Researcher: The target is a bacterial YlxR domain-containing protein: MTDRRCVSCWKIKNRNDLIKITARNTDGKVIINPDSVTFGRSAYLCYNEVCIESVFKKNKLAKHLKASIPNELKGQLLDELRNS

The starting design is an antibody Fv: VH: EVQLVESGGGLVQPGGSLRLSCAASGFTFSKYRMNWVRQAPGKGLEWVGEILRKARDYTTHYAESVKGRFTISRDDSKNSLYLQMNSLKTEDTAVYYCARAPSEAARDSDDDYLENPWGQGTTVTVSS VL: DIVMTQTPLSLSVTPGQPASISCKSSQSVVYYSGKDALNWVLQKPGQSPQRLIYEASNRASGVPDRFSGSGSGTDFTLKISRVEAEDVGVYYCMQYKTPWTFGQGTKLEIK

Folding the sequences together gives this model.
């Protein structure tokens, strides 16, 4: 098993049912749903707008990833909802 | 090589039913939301509906012209997309295409940007 | 719904001459990330649609460099720098920011 907790709502789901966000070890770049060879600290979010909006409102992501959060990330996550 | 092959088209009377299938290969089907698009004879392309991935609970959306009559489903274990058409009307006469939606998650993958996302189409004729 | 309006609806072009097709959307087709959710699609006679341009300006694999897309937001243009006989068909713009909508199509013919 490979259940993970959503960083926003704290519900536990299979990791394949969550958006993965990784701060890459080599350069700190924040990547959405990275490939299996991308290593770094990761956070998981539900595929819904409420969880995405809430995690940015509460500013939890930088602390969880120990990384700077690019201004574009929220928009990229909202686009991921539409494209998934 | 990405391939989408539609089947199940044919001649049907108004009020009848028909089920279309779309067999997918050459890509990870479960990672993509899928669409049906149709084209009436001599006319342009018209979106019919979509079905999202498992992570979005396979949620569907439909064009107003088909809502309540058409149902989209998918079976990820069979790499297959389906369109159930009920209460068919003559204006449903068209070539029906399945099409793969763009995926932001697959942007860094060659298969999203190297291959045509459209199938070859299957013809549905609704006439008395 | 986002309405896509193409002009002209028909083009007749001498081989080797340029062609230009306009596509305007009733609302912005820009994603939250800033990318334009706009494709150009060609349907050659008797064939299924094929993608030419994605995200407004990127050529799909195998598309000759005489095809170029430009524009952003609500105004988009497809240009063919030198039309060839194989370019005959119907060109559609389509947006995929919301449920897909297509322009009416532009029929390109060789005169």
């Amino acid at each position: 098993m490979t259940d993970r907790r959503c960083v926003s709502c704290w519900k536990i789901k299979n990791r394949n049912d969550l958006i993965k966000i990784t701060a890459r070890n080599t350069d700190g770049k924040v990547i959405i749903n990275p490939d299996s060879v991308t290593f770094g600290r990761s956070a998981y979010l539900c595929y819904n707008e409420v969880c995405i909006e809430s995690v940015f409102k509460k500013n939890k992501l930088a602390k969880h990833l120990k990384a700077s959060i690019p201004n574009e990330l929220k928009g990229q996550l909202l686009d991921e909802l539409r494209n998934s | 090589e990405v391939q989408l092959v539609e089947s199940g088209g044919g001649l049907v009377q108004p009020g009848g039913s028909l089920r279309l299938s779309c067999a997918a290969s050459g890509f990870t089907f479960s990672k993509y939301r899928m669409n049906w698009v149709r084209q009436a004879p001599g006319k342009g392309l018209e979106w019919v509906g979509e079905i999202l991935r498992k992570a979005r609970d396979y949620t569907t959306h439909y064009a107003e012209s088909v809502k309540g009559r058409f149902t989209i489903s998918r079976d990820d274990s069979k790499n297959s997309l389906y369109l159930q058409m009920n209460s068919l009307k003559t204006e449903d006469t068209a070539v029906y295409y399945c099409a793969r939606a763009p995926s932001e998650a697959a942007r860094d993958s060659d298969d999203d940007y190297l291959e045509n996302p459209w199938g070859q189409g299957t013809t549905v004729t609704v006439s008395s | 719904d986002i309405v896509m309006t193409q002009t002209p609806l028909s083009l007749s072009v001498t081989p080797g001459q340029p062609a230009s097709i306009s596509c305007k959307s009733s609302q912005s087709v820009v994603y939250y990330s800033g990318k334009d959710a706009l494709n150009w699609v060609l349907q050659k006679p008797g064939q299924s649609p094929q993608r030419l341009i994605y995200e407004a300006s990127n050529r799909a694999s195998g598309v000759p460099d005489r095809f170029s897309g430009s524009g952003s937001g609500t105004d988009f243009t497809l240009k063919i720098s030198r039309v060839e006989a194989e370019d005959v068909g119907v060109y559609y713009c389509m947006q995929y920011k919301t449920p897909w909508t297509f322009g009416q199509g532009t029929k390109l013919e060789i005169k």

How does it sit on the target?

Modeller: It has no reliably predicted position. Every structure and effect on binding here comes from computation, not experiment. H: and L: mark the binder's heavy and light chains, each numbered sequentially; unprefixed residues are the target's.

Researcher: Does it bind better with H:R33→Q and H:R56→W?

Modeller: No, it is predicted to bind worse. CDR-H1 and CDR-H2 each lose a positive charge, but without a dependable pose, no contacts explain the drop.

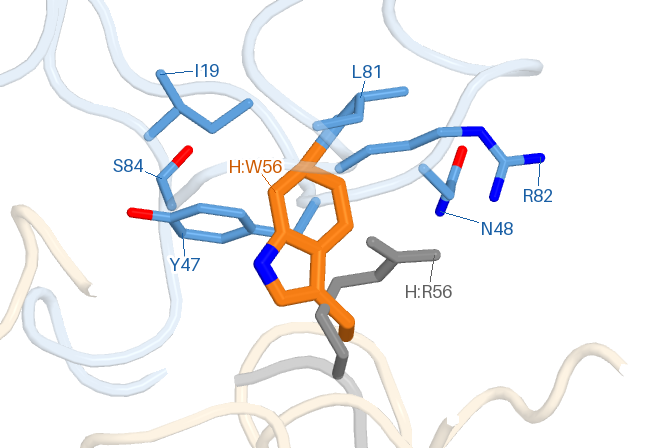
H:R56→W near Y47, L81 and S84, with the old side chain gray, the new one orange and target residues blue. Only one of the repeated predictions is pictured each time, with dashes for its possible hydrogen bonds; the text follows the consensus of the predictions, so the two can differ.

Researcher: How would you classify H:R33→D, H:L52→T and H:R53→N?

Modeller: Detrimental, by prediction. The same loops become less positive and lose a hydrophobic side chain; placement stays uncertain.

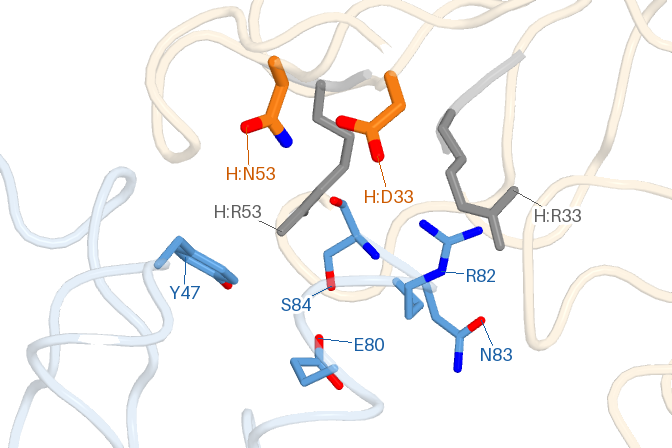
H:R33→D and H:R53→N, with target Y47, E80 and N83.

Researcher: What would you expect from H:R33→E, H:R53→T and L:S33→T?

Modeller: Probably weaker binding. The same arginines go and CDR-L1 gains a methyl group, with no trustworthy structure to show which matters.

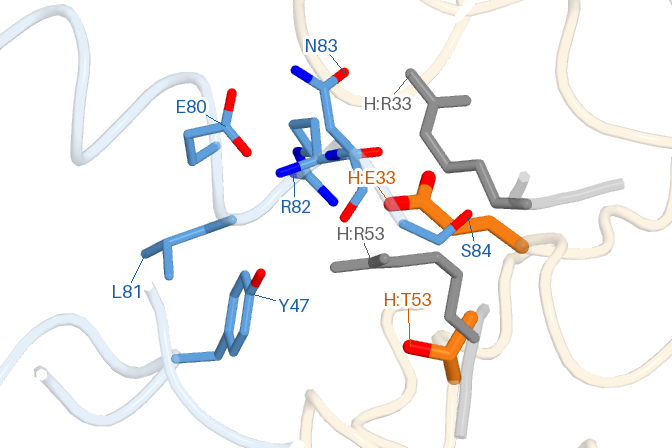
H:R33→E and H:R53→T, with target E80, R82 and S84.

Researcher: Is the binder improved by H:A55→K, L:Y31→K and L:P99→Q?

Modeller: It appears not; predicted binding is about the same. Adding lysines and replacing a CDR-L3 proline leaves the pose unresolved, and the starting design stays.

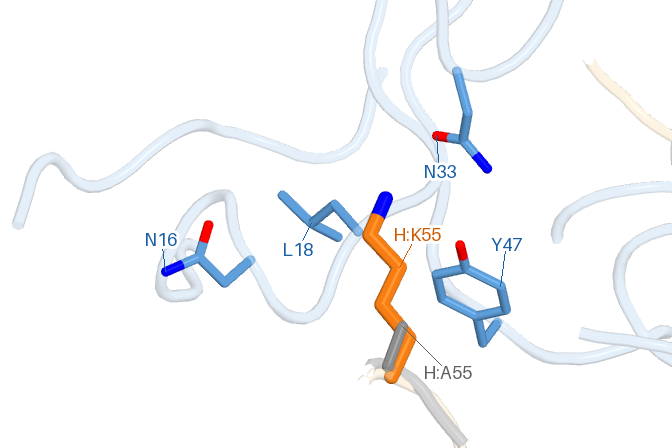
H:A55→K, with target N16, L18 and Y47, the old binder overlaid on the new pose.

Researcher: Could H:S103→D, L:Y96→F and L:T98→A boost binding?

Modeller: No, they likely reduce it. CDR-H3 and CDR-L3 give up hydroxyl groups, but there are no reliable contacts to interpret.

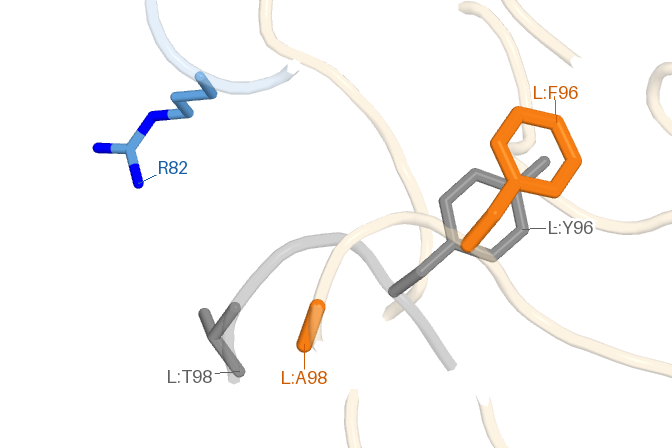
L:T98→A and L:Y96→F, with target R82.

Researcher: Is binding better with H:E104→L and L:Y31→E?

Modeller: Yes, it is predicted to be, and this becomes the best design so far. A pose emerges, with H:L104 in CDR-H3 grazing N83 and L:E31 against the similarly charged D79. That repulsion suggests the leucine is the helpful change, though neither is tested alone.

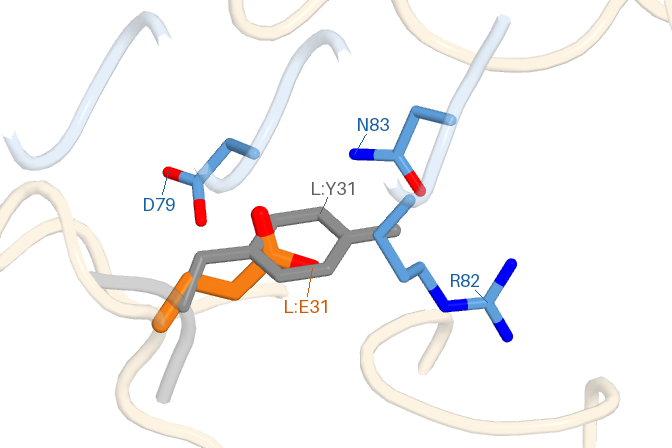
L:Y31→E, with target D79, R82 and N83.

Researcher: On that background, are H:R56→G and L:S33→D enhancing, neutral or detrimental?

Modeller: Strongly detrimental in the prediction, and the pose becomes uncertain. H:R56 lies against Y47, L81 and S84 and hydrogen-bonds to the L81 backbone; glycine has no side chain to offer. L:S33 hydrogen-bonds to D79, which would probably repel aspartate.

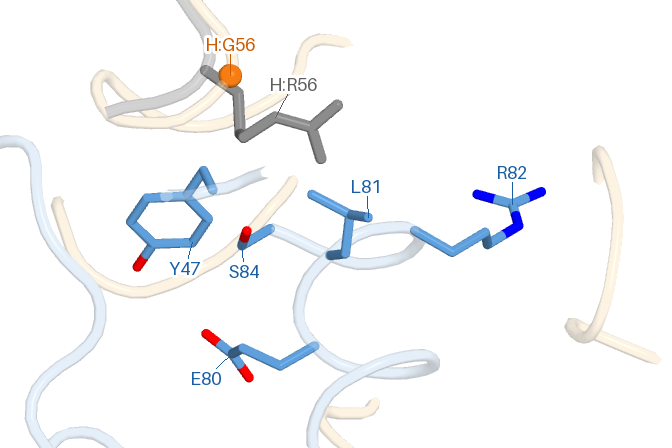
H:R56→G, with target Y47, L81 and S84, the variant overlaid on the earlier pose.

Researcher: What should I expect with H:R53→G and L:Y32→R?

Modeller: Weaker binding, likely. H:R53 makes a salt bridge with E80 and a hydrogen bond to Y47, while L:Y32 rests on G75 and L78. Losing these may be why the variant has no clear placement.

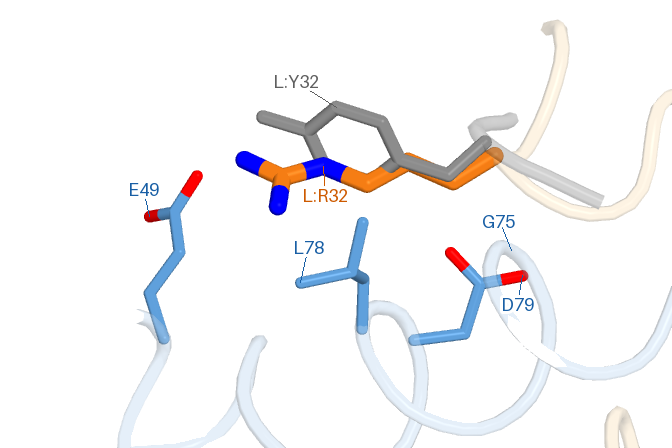
L:Y32→R, with target G75, L78 and D79.

Researcher: Do H:R33→G, L:E31→R and L:S33→Y improve it?

Modeller: Apparently not; modelled binding worsens and the pose is unsettled. Arginine might suit D79 better than glutamate does, but the variant also removes the H:R33 side chain bonding to N83 and the small serine bonding to D79.

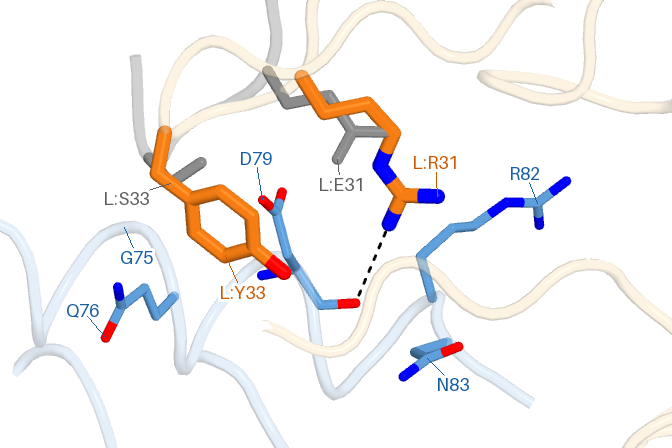
L:S33→Y and L:E31→R, with target Q76, D79 and N83.

Researcher: Could H:R56→I, H:R107→S and H:D108→N strengthen binding?

Modeller: No, they likely weaken it, leaving no firm pose. Isoleucine cannot supply arginine's hydrogen bond to L81. H:R107 only brushes K29 and I31 here, and any relief from neutralising H:D108 near D35 seems insufficient.

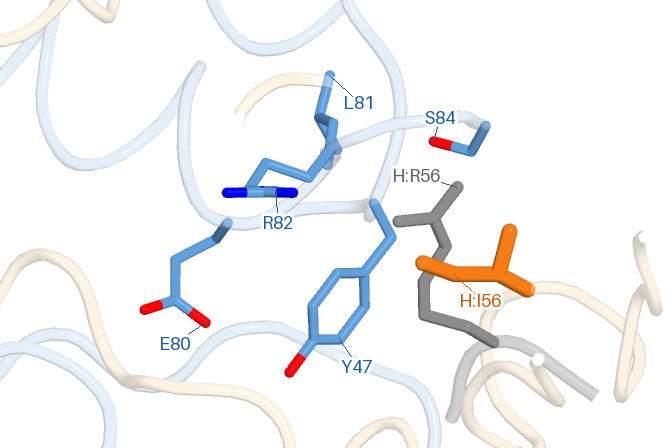
H:R56→I, with target Y47, L81 and S84.

Researcher: Does it bind better with H:A106→T and L:S33→R?

Modeller: No, the prediction is worse, with placement in doubt. H:A106 skims I31, I32 and Q76, and L:S33 sits against Q76 and bonds to D79. Larger residues may crowd this patch, even when their charge complements D79.

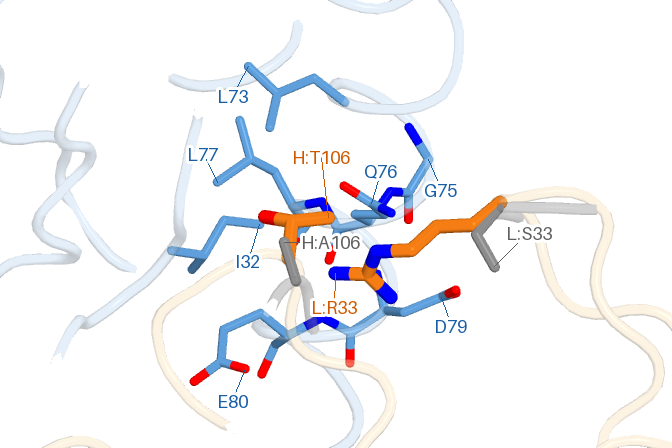
L:S33→R and H:A106→T, with target I32, Q76 and D79, the variant overlaid on the earlier pose.

Researcher: How do you classify H:R56→T, L:E31→Y and L:D36→N?

Modeller: Enhancing, as computed, so all three carry forward. The restored tyrosine removes the like-charge pairing with D79, hydrogen-bonds to its backbone and to E80, and touches N83, a plausible source of the gain. H:T56 keeps Y47 and S84 but loses L81, and L:N36, like the aspartate, has no lasting contact. The pose also shifts, pairing the backbones of H:R107 and N33.

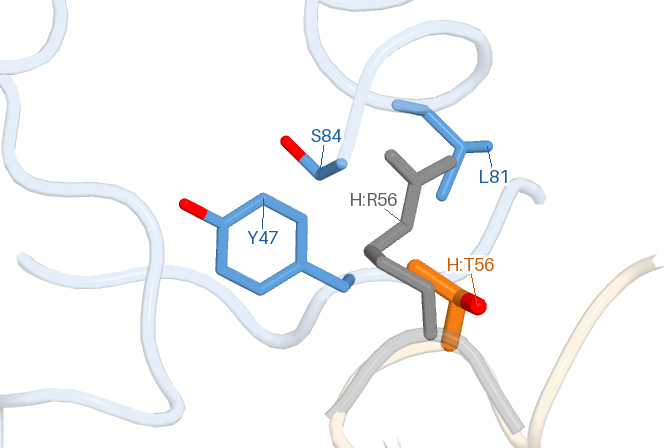
H:R56→T, with target Y47, L81 and S84, the old binder overlaid on the new pose.

Researcher: What would H:R33→H, L:Y31→H and L:Y32→N do?

Modeller: Expect weaker binding. L:H31 lacks tyrosine's hydrogen bonds, and L:N32 still bonds to E80 but no longer covers I32. H:H33 finds other backbone partners in a shifted pose, which apparently does not compensate.

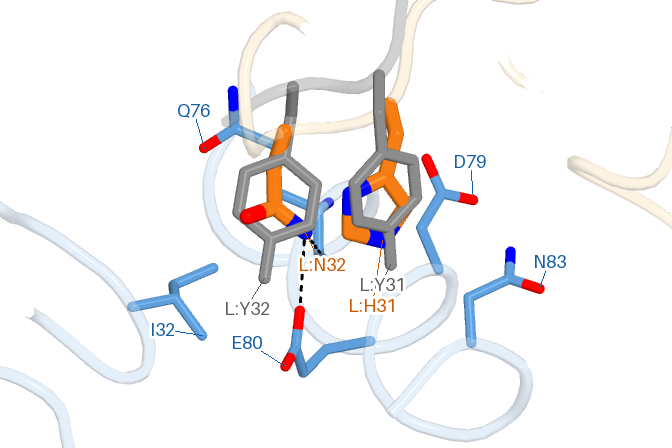
L:Y32→N and L:Y31→H, with target I32, D79 and E80.

Researcher: Is the design improved by H:T56→V, H:A105→Y and H:R107→G?

Modeller: It appears not; predicted binding is far worse, with no credible pose. H:R107 now hydrogen-bonds to N33 and Y47, so glycine probably removes an anchor. A bulky tyrosine where H:A105 just reaches N33 and E80, or losing threonine's hydroxyl, could also contribute.

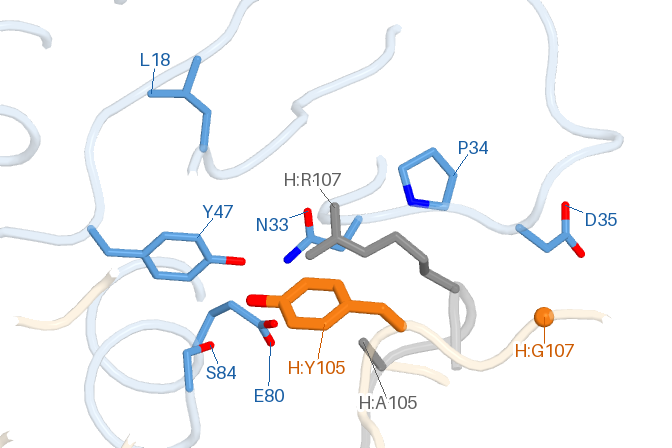
H:R107→G and H:A105→Y, with target N33, Y47 and E80, the variant overlaid on the earlier pose.

Researcher: Could H:L52→F, H:R53→H and L:Y31→K boost binding?

Modeller: No, they likely reduce it. As the binder shifts, phenylalanine makes only glancing contact where leucine nestled against R82 and S84. Histidine loses the hydrogen bonds to Y47 and S84, and lysine those to D79 and E80, so opposite charge alone seems inadequate there.

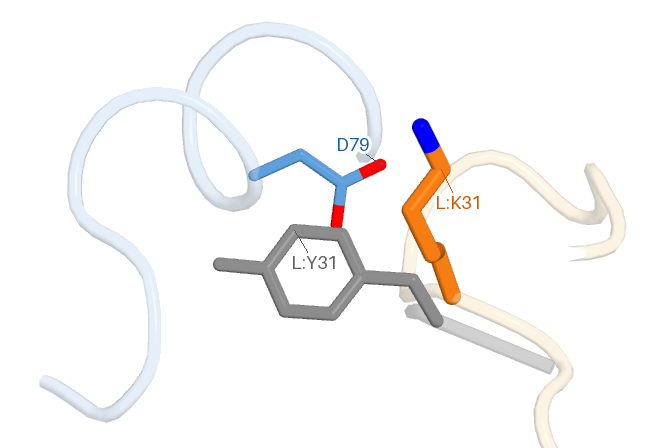
L:Y31→K, with target D79, the old binder overlaid on the new pose.

Researcher: Is binding better with H:A55→V, H:T56→R and L:A37→L?

Modeller: Yes, by prediction, making this the best design so far. Arginine regains its packing and hydrogen bond with L81, and valine offers more nonpolar surface to the same D17 and Y47. Either may help. L:L37, like the alanine, has no persistent target contact.

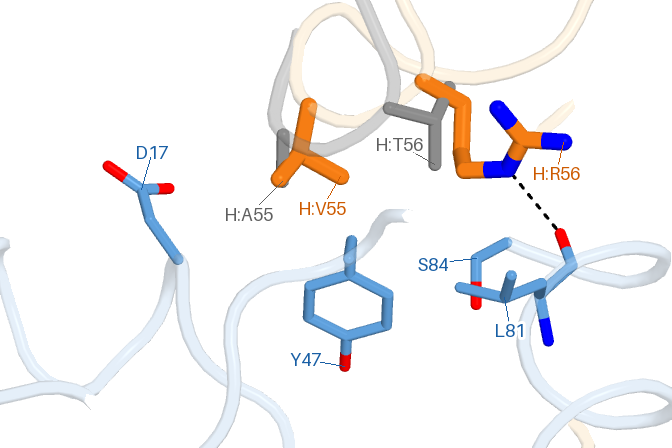
H:T56→R and H:A55→V, with target D17, Y47 and L81.

Researcher: Are H:R53→S and H:R56→S enhancing, neutral or detrimental?

Modeller: Severely detrimental, as modelled. The serines still hydrogen-bond to the S84 and L81 backbones, but the arginines' packing against Y47, L81 and S84 disappears, as does the backbone bond between H:R107 and N33. Long side chains seem to matter here beyond their hydrogen bonds.

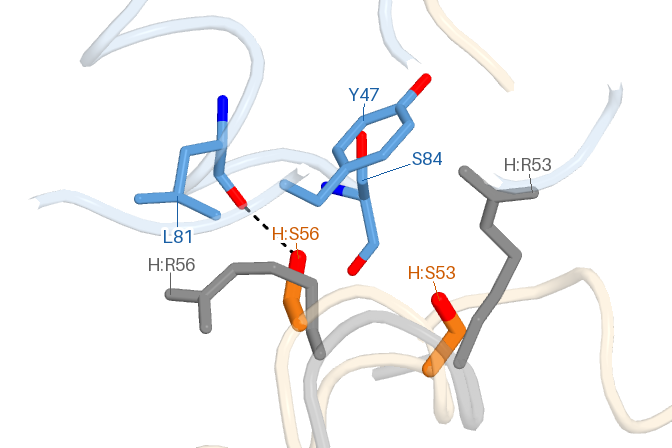
H:R56→S and H:R53→S, with target Y47, L81 and S84.

Researcher: Which design is best overall?

Modeller: The one that differs from the start by H:A55→V, H:E104→L, L:D36→N and L:A37→L: VH: EVQLVESGGGLVQPGGSLRLSCAASGFTFSKYRMNWVRQAPGKGLEWVGEILRKVRDYTTHYAESVKGRFTISRDDSKNSLYLQMNSLKTEDTAVYYCARAPSLAARDSDDDYLENPWGQGTTVTVSS VL: DIVMTQTPLSLSVTPGQPASISCKSSQSVVYYSGKNLLNWVLQKPGQSPQRLIYEASNRASGVPDRFSGSGSGTDFTLKISRVEAEDVGVYYCMQYKTPWTFGQGTKLEIK

It is predicted to bind far better than the starting design, with moderate confidence in the interface.

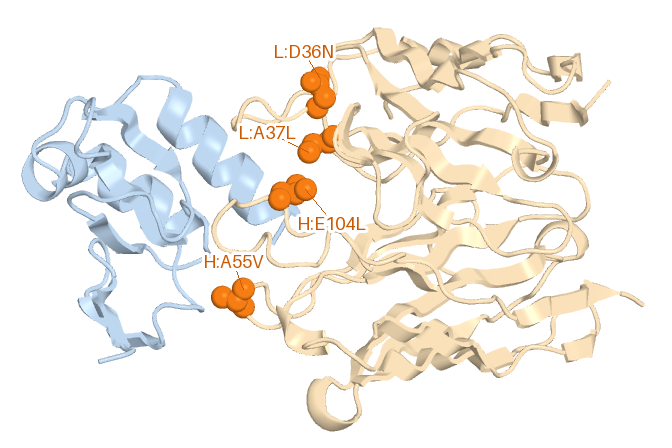
The whole final complex, target pale blue and binder pale orange, with side chains that differ from the start as orange spheres.

Researcher: What does this target want from a binder?

Modeller: The predictions favor side chains that both pack and hydrogen-bond along the target's D79 to S84 stretch and around Y47. That means arginines: H:R33 at N83, H:R53 at S84, H:R56 at L81 and Y47, and H:R107 at N33 and Y47. It also means tyrosines, with L:Y31 and L:Y32 bonding to E80. Nonpolar H:L52, H:V55 and H:L104 add packing, and H:E50, never varied, pairs with R82.

They disfavor shortening both CDR-H2 arginines, removing H:R33 or H:R107, and replacing L:Y32 or the small L:S33. Acids beside D79 look unhelpful, although one improved variant carries one. Since substitutions always come in groups, each single-position preference remains an inference.